# Nanobody replacements against the RCK domain of bll3471

The target is the RCK C-terminal domain of the uncharacterized transporter bll3471 from Bradyrhizobium diazoefficiens.

Target sequence: LKAIPGNVLDVLVDNRNLHGRSIRDVADRIGGDARGVFLRALTRHGREAPLSADTRVYVGDVMTLVGSTRNIERAAKQVGQ

Starting nanobody, numbered sequentially along the chain: EVQLVESGGGLVQPGGSLRLSCAASGFSFGGYTMSWVRQAPGKGLEWIGRIDSDGSTYYNPSLKSLVTISRDNSKNTLYLQMNSLRAEDTATYYCARDLPFFQGYYGHVMDYWGQGTTVTVSS

Backbone model:
Amino acid sequence: LKAIPGNVLDVLVDNRNLHGRSIRDVADRIGGDARGVFLRALTRHGREAPLSADTRVYVGDVMTLVGSTRNIERAAKQVGQ
Amino acid sequence: EVQLVESGGGLVQPGGSLRLSCAASGFSFGGYTMSWVRQAPGKGLEWIGRIDSDGSTYYNPSLKSLVTISRDNSKNTLYLQMNSLRAEDTATYYCARDLPFFQGYYGHVMDYWGQGTTVTVSS
Repeated sequence: LKAIPGNVLDVLVDNRNLHGRSIRDVADRIGGDARGVFLRALTRHGREAPLSADTRVYVGDVMTLVGSTRNIERAAKQVGQ
Repeated sequence: EVQLVESGGGLVQPGGSLRLSCAASGFSFGGYTMSWVRQAPGKGLEWIGRIDSDGSTYYNPSLKSLVTISRDNSKNTLYLQMNSLRAEDTATYYCARDLPFFQGYYGHVMDYWGQGTTVTVSS
């Protein structure tokens, strides 16, 4: 593993409003609550999904977020747990 | 294996200039967008800007007058030039491989990060 700035948190997607939306759509919906938060990976069924703007997010996916604890917690409330 | 190693940090006086470097290996550097991100002590991560494979640059508007991003694909190296440095520019500076699907300043996707280099602006 490479060094990563700040904290890294795996957040389970359980917000039904995100189900089936592209990563671009998810970022737009979270908006300013994603300030200071960077997506590093999306994991589905134990495997990292290919990341593109058209990649869809589904309930049950895990988003790996990078940022300060405060910023990650803020963003995670919009994603799930 | 993908590696990004920043260098060039150090102590600089207010008003000074500094150029940071990011040495890339383990991937086809010239084909990727690269970003700089910083984190001041006790603060969150702040996106500075990016440079696409074709050399196009995009900057955080609040920093645009202070920074210039460039790349030398023949040396697999990314650069950040900073001018007119102030105490608030004290931070750890990271380079990252960028997946630039967005034109906004939020919602960034970056899969590989360097370890960072620290810049301290103090008299």

Every structure and outcome here is a computed prediction, and none has been measured in the lab.

Trial 1. F102D with V109L, both in CDR3, is expected to give a weaker binder than the starting design, which remains the baseline. Binder Phe102 lies against target Arg24 and Ala27, and binder Val109 against target Leu39. The variant cannot be placed reliably, so the cost could come from losing the ring, enlarging residue 109, or both.

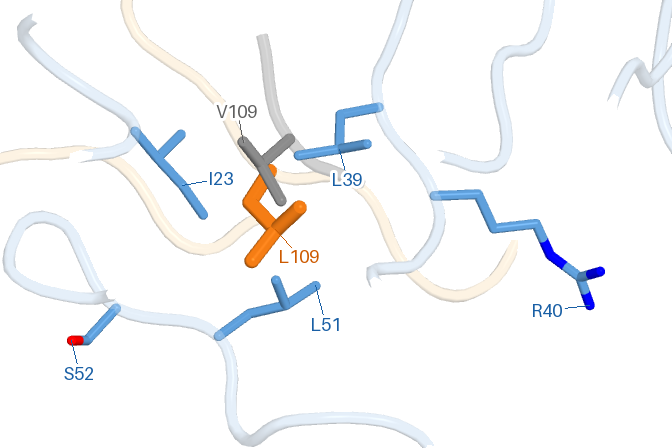
V109L overlaid on the earlier pose, with the old side chain gray, the new one orange, and target Ile23, Leu39, Arg40, Leu51 and Ser52 blue. Only one of the repeated predictions is pictured each time, with dashes for its possible hydrogen bonds; the discussion ignores those that don't recur across predictions.

Trial 2. With H108Y in CDR3, the design is expected to be a much weaker binder. Binder His108 rests on target Phe38 and pairs its backbone with that of target Leu39. Tyrosine leaves no dependable binding mode, perhaps because the larger ring cannot fit while that hydrogen bond holds.

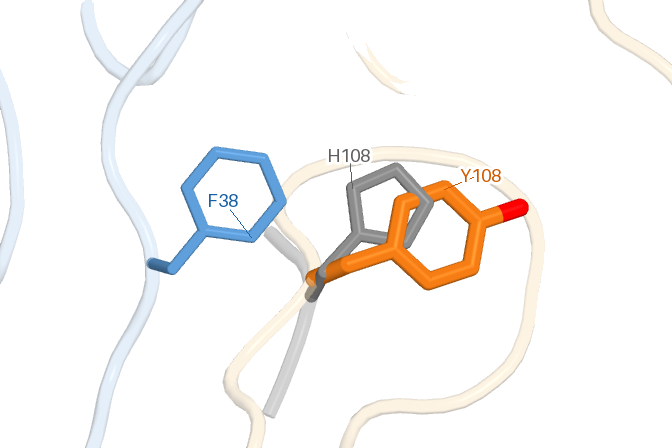
H108Y overlaid on the earlier pose, beside target Phe38.

Trial 3. Y106R, also in CDR3, is predicted to make a much weaker binder. The tyrosine covers target Gly31, Gly32, Ala34 and Arg35, whereas the arginine variant finds no clear docking. A flat ring plausibly suits these small residues, and a positive charge may be repelled by Arg35.

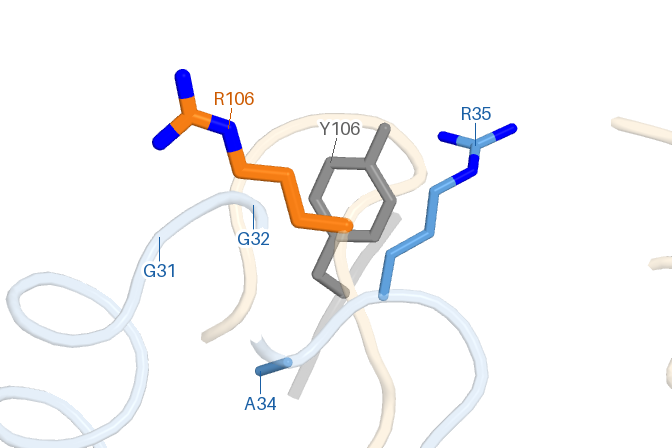
Y106R with target Gly31, Gly32, Ala34 and Arg35.

Trial 4. V109D is expected to yield a much weaker binder. Valine makes a nonpolar contact with target Leu39, and with aspartate the complex becomes uncertain. Burying a carboxylate against leucine probably costs hydration and offers nothing in return.

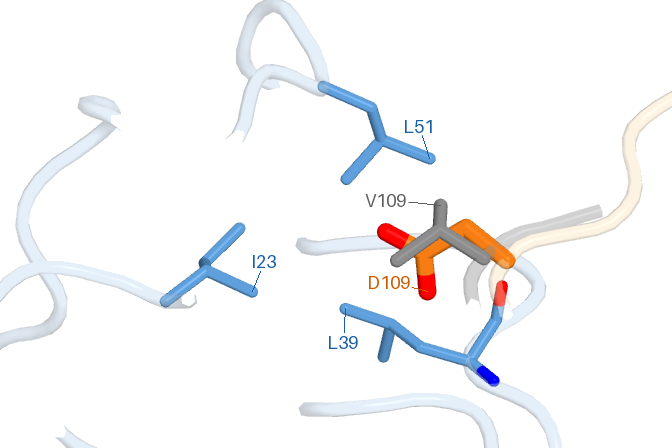
V109D with target Ile23, Leu39 and Leu51.

Trial 5. The CDR3 variant F101G is expected to be a stronger binder and becomes the baseline. The ring's contacts with target Leu51, Ser52 and Ala53 disappear, but the glycine backbone hydrogen-bonds to target Arg24, and binder Phe102 now reaches target Ala53. In this version of the loop, the adjustment seems to outweigh the lost packing.

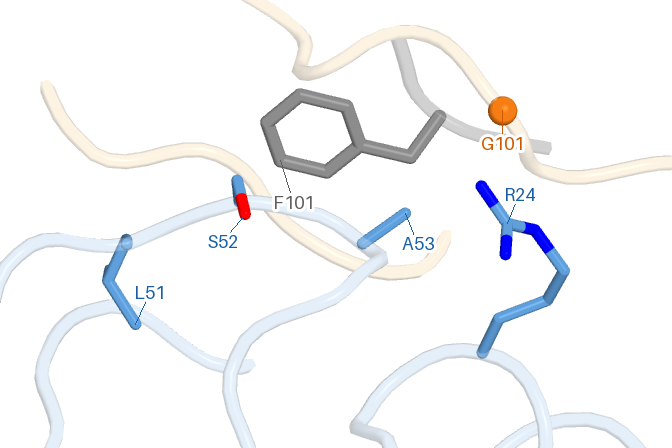
F101G with target Arg24, Leu51, Ser52 and Ala53.

Trial 6. Together, G30S, Y58N, F102L and M110F are expected to produce a much weaker binder. Gly30 in CDR1 and Tyr58 in CDR2 have no consistent target partner. Binder Phe102 covers target Ile23, Arg24, Ala27 and Ala53, while binder Met110 lies on target Phe38 and pairs its backbone with that of target Leu39. The two interface replacements are the likelier causes, but the variant has no trustworthy pose and neither is isolated.

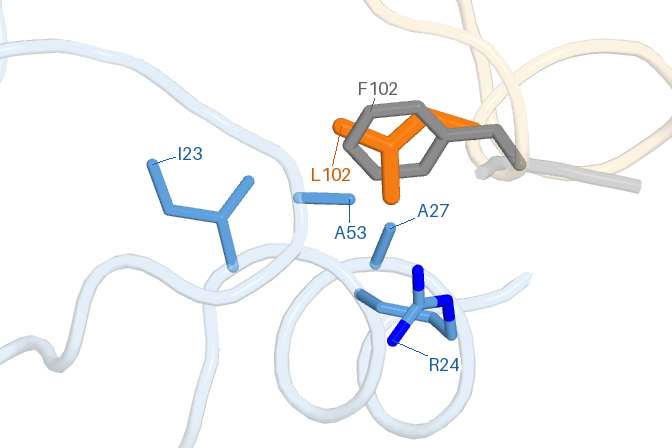
F102L with target Ile23, Arg24, Ala27 and Ala53.

Trial 7. For G107W with V109H, the prediction is a much weaker binder. In CDR3, Gly107 only grazes target Val37, and Val109 meets target Leu39. No new contacts can be assigned reliably. A polar histidine may suit the leucine poorly, as aspartate seems to, though the bulky tryptophan could also contribute.

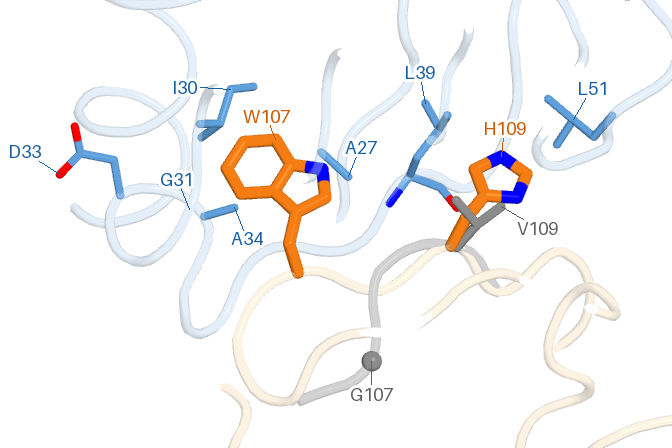
G107W and V109H overlaid on the earlier pose, near target Ala27, Ile30, Ala34, Leu39 and Leu51.

Trial 8. The combination F102W, Y106H, D111R and Y112K is expected to be a much weaker binder. In the baseline's CDR3, Phe102 covers the patch around target Arg24, Tyr106 touches target Gly31, Asp111 brushes target Arg40, and Tyr112 has no regular partner. The variant's placement is unresolved. Added positive charge near Arg40 could be unfavorable, as could either change of ring.

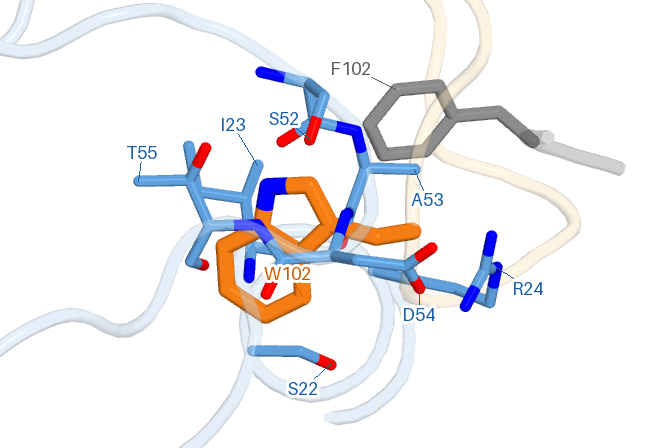
F102W overlaid on the earlier pose, near target Ile23, Arg24, Ser52 and Ala53.

Trial 9. F102V, Y106F, G107N and V109A are predicted to give a much weaker binder. They shrink the side chains facing target Ile23 and Leu39, remove the hydroxyl from the ring on target Gly31, and add an amide near target Val37. No convincing complex emerges. Lost nonpolar packing is a reasonable guess, but no single replacement can be blamed.

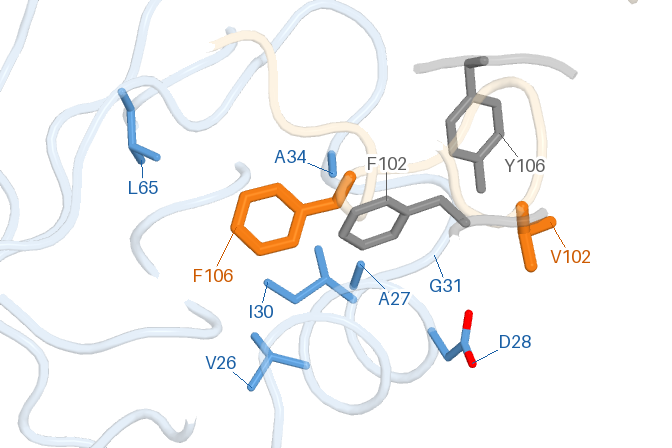
Y106F and F102V overlaid on the earlier pose, near target Ala27, Ile30, Gly31 and Ala34.

Trial 10. With P100Y, Y106G, G107Y and D111N, a much weaker binder is expected. Binder Pro100, Gly107 and Asp111 only skim target Ala53, Val37 and Arg40, respectively, while binder Tyr106 sits on target Gly31. The variant has no settled orientation. Besides deleting that ring, removing a proline and relocating a glycine may reshape CDR3.

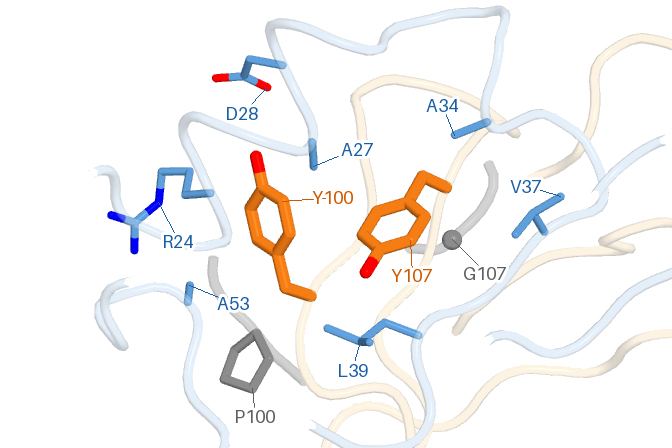
G107Y and P100Y overlaid on the earlier pose, near target Arg24, Ala27, Val37, Leu39 and Ala53.

Trial 11. F102E is expected to make a much weaker binder. The ring against target Ile23, Arg24, Ala27 and Ala53 gives way to a carboxylate, and the docking becomes unreliable. Although Arg24 might look like a salt-bridge partner, this patch appears to prefer a nonpolar side chain, consistent with the aspartate in trial 1.

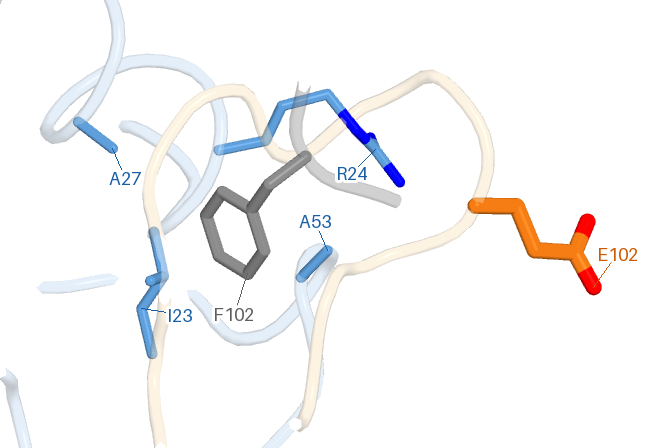
F102E overlaid on the earlier pose, with target Ile23, Arg24, Ala27 and Ala53.

Trial 12. The variant with G30S, G101F, F102L and G107F is expected to be a much stronger binder, and all four replacements enter the baseline. Where glycine hardly reaches target Val37, binder Phe107 nestles among target Ala27, Ile30, Ala34, Leu39 and Leu65. The restored binder Phe101 covers target Ile23, Leu51, Ser52 and Ala53 and keeps the backbone hydrogen bond to target Arg24, so that bond does not require glycine. Binder Leu102 retains target Ile23, Arg24 and Ala27, and binder Ser30 stays off the interface. Filling the hydrophobic pocket is an attractive explanation, though it is not isolated here. G30S and F102L also appear in trial 6, so a losing combination need not rule out its members.

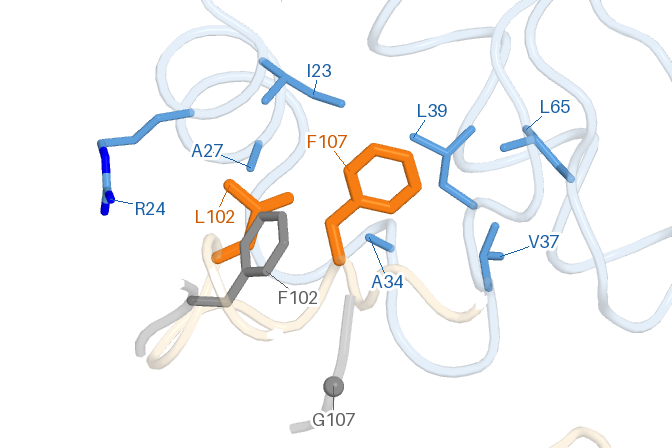
G107F and F102L, with the old binder overlaid on the new pose, near target Ile23, Arg24, Ala27, Ala34, Leu39 and Leu65.

Trial 13. G31S in CDR1 and G104S in CDR3 are expected to give a stronger binder, and both join the baseline. Neither position holds a lasting target contact before or after, but binder Leu102 gains a backbone hydrogen bond to target Arg24. Serine is less flexible than glycine, so the benefit may come indirectly from steadier loops.

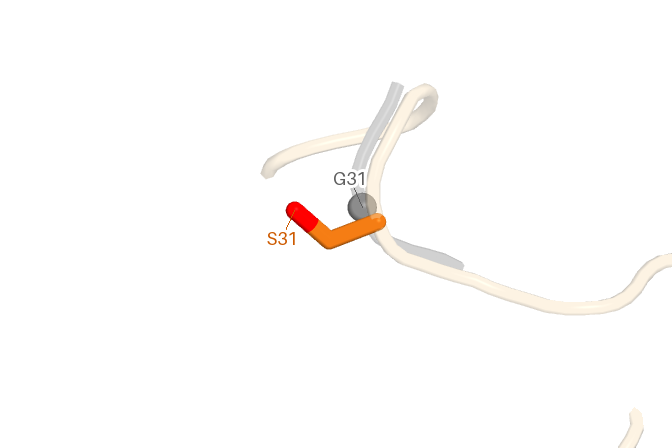
The binder's G31S replacement, with no target residue close enough to be drawn.

Trial 14. From F101H with Y105Q, a much weaker binder is predicted. Binder His101 only grazes target Arg24 and Ala53, giving up the phenylalanine's broad packing and backbone hydrogen bond, and binder residue 105 loses a marginal contact with target Arg35. Binder Leu102 loses its bond to target Arg24 and its contact with target Ala27, and framework Gln39 loses its hydrogen bond to the backbone of target Gly6. Binder Val109 picks up target Leu51, evidently without compensating. The smaller, more polar histidine probably anchors the loop poorly, although Y105Q may share the blame.

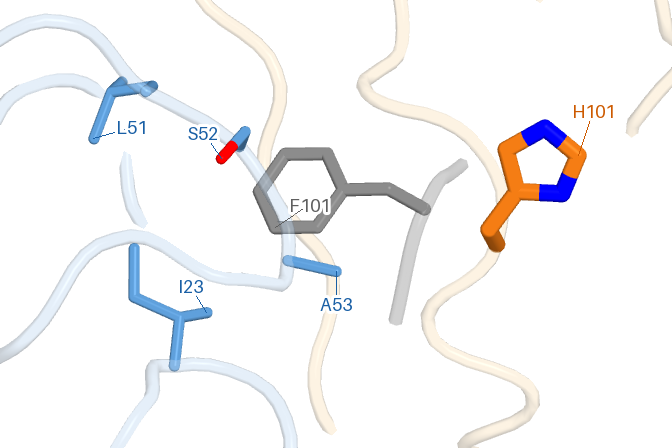
F101H with target Ile23, Leu51, Ser52 and Ala53.

Trial 15. The F107V variant is expected to be a weaker binder. In the baseline the ring reaches target Ala27, Ile30, Ala34, Leu39, Met63 and Leu65, but valine reaches only Ala27. Binder Leu102 also loses its bond to target Arg24, and binder Tyr106 its contact with target Ala34. This single replacement suggests that the pocket needs reach as well as hydrophobicity.

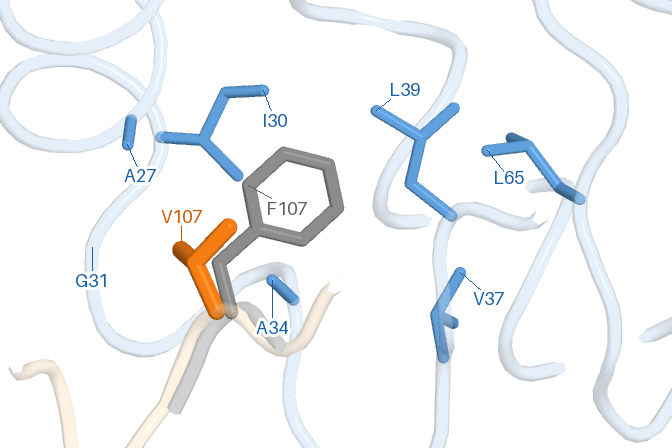
F107V with target Ala27, Ile30, Ala34, Leu39 and Leu65.

Trial 16. Y106F paired with M110I is expected to produce a much weaker binder. Binder Phe106 keeps the tyrosine's packing but, lacking the hydroxyl, makes no hydrogen bond to target Arg35. Binder Ile110 preserves the methionine's contacts with target Phe38 and Leu39. The bonds from binder Gln39 to target Gly6 and from binder Leu102 to target Arg24 also vanish. Lost hydrogen bonding may explain the drop, whether it begins with the hydroxyl or with a shift around the branched isoleucine.

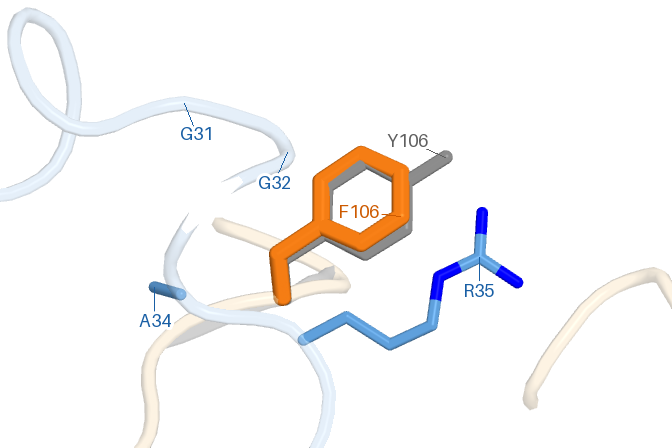
Y106F with target Gly31, Gly32, Ala34 and Arg35.

Trial 17. With F107D and D111A, the design is expected to be a much weaker binder. Binder Phe107 fills the pocket around target Ile30 and Leu65, whereas binder Asp111 scarcely meets target Arg40. The variant cannot be docked with confidence. A short, charged side chain at a hydrophobic site is the likelier cause, though D111A is not tested alone.

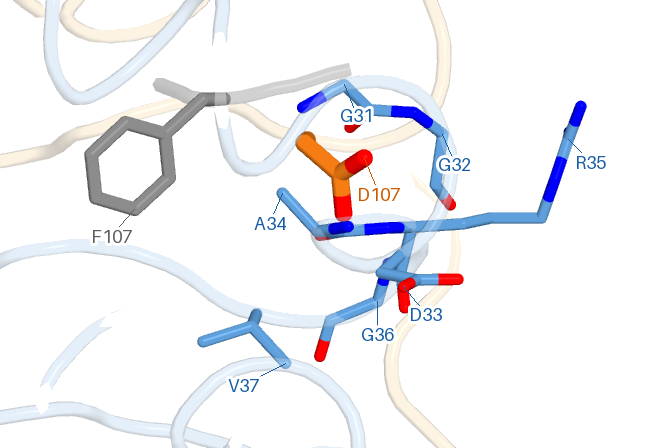
F107D overlaid on the earlier pose, near target Gly31, Asp33, Ala34, Arg35 and Val37.

The best design is the baseline from trial 13, which is expected to be a much stronger binder than the start and has a confidently predicted interface. It carries G30S, G31S, F102L, G104S and G107F, with the original Phe101 restored.

Final sequence: EVQLVESGGGLVQPGGSLRLSCAASGFSFSSYTMSWVRQAPGKGLEWIGRIDSDGSTYYNPSLKSLVTISRDNSKNTLYLQMNSLRAEDTATYYCARDLPFLQSYYFHVMDYWGQGTTVTVSS

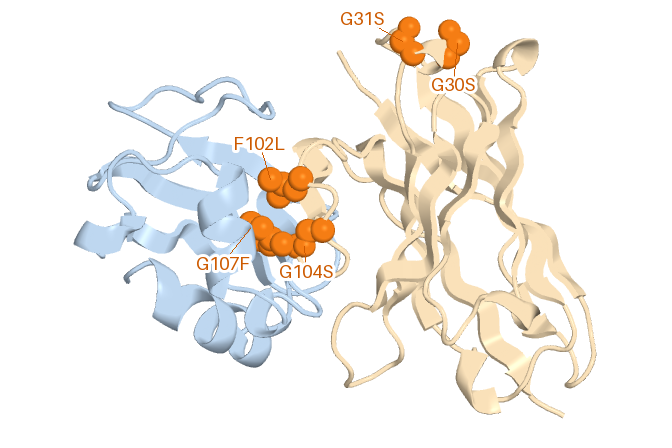
The final complex, with the target pale blue, the binder pale orange, and side chains that differ from the start as orange spheres.

The predictions favor a CDR3 that lays nonpolar side chains across this target and secures them with hydrogen bonds. At binder position 107, phenylalanine reaches into the pocket lined by target Ile30, Leu39, Met63 and Leu65. Binder Phe101 and Leu102 cover the surface around target Ile23 while their backbones bond to target Arg24, and binder Tyr106 offers a flat ring to target Gly31 and Gly32 and a hydrogen bond to target Arg35. Binder His108 and Met110 pair with the backbone of target Leu39, with a compact, nonpolar Val109 between them. The framework, never varied at these positions, completes the interface: Val37, Leu45, Trp47, Tyr94 and Trp113 cover the patch around target Pro5 and Phe38, and Gln39 bonds to target Gly6.

The predictions disfavor an acid at binder position 102 or 109, arginine at 106, tyrosine at 108 and a short side chain at 107. On the less direct evidence of combined replacements, they also argue against histidine at 101, an acid at 107, and Y106F together with M110I.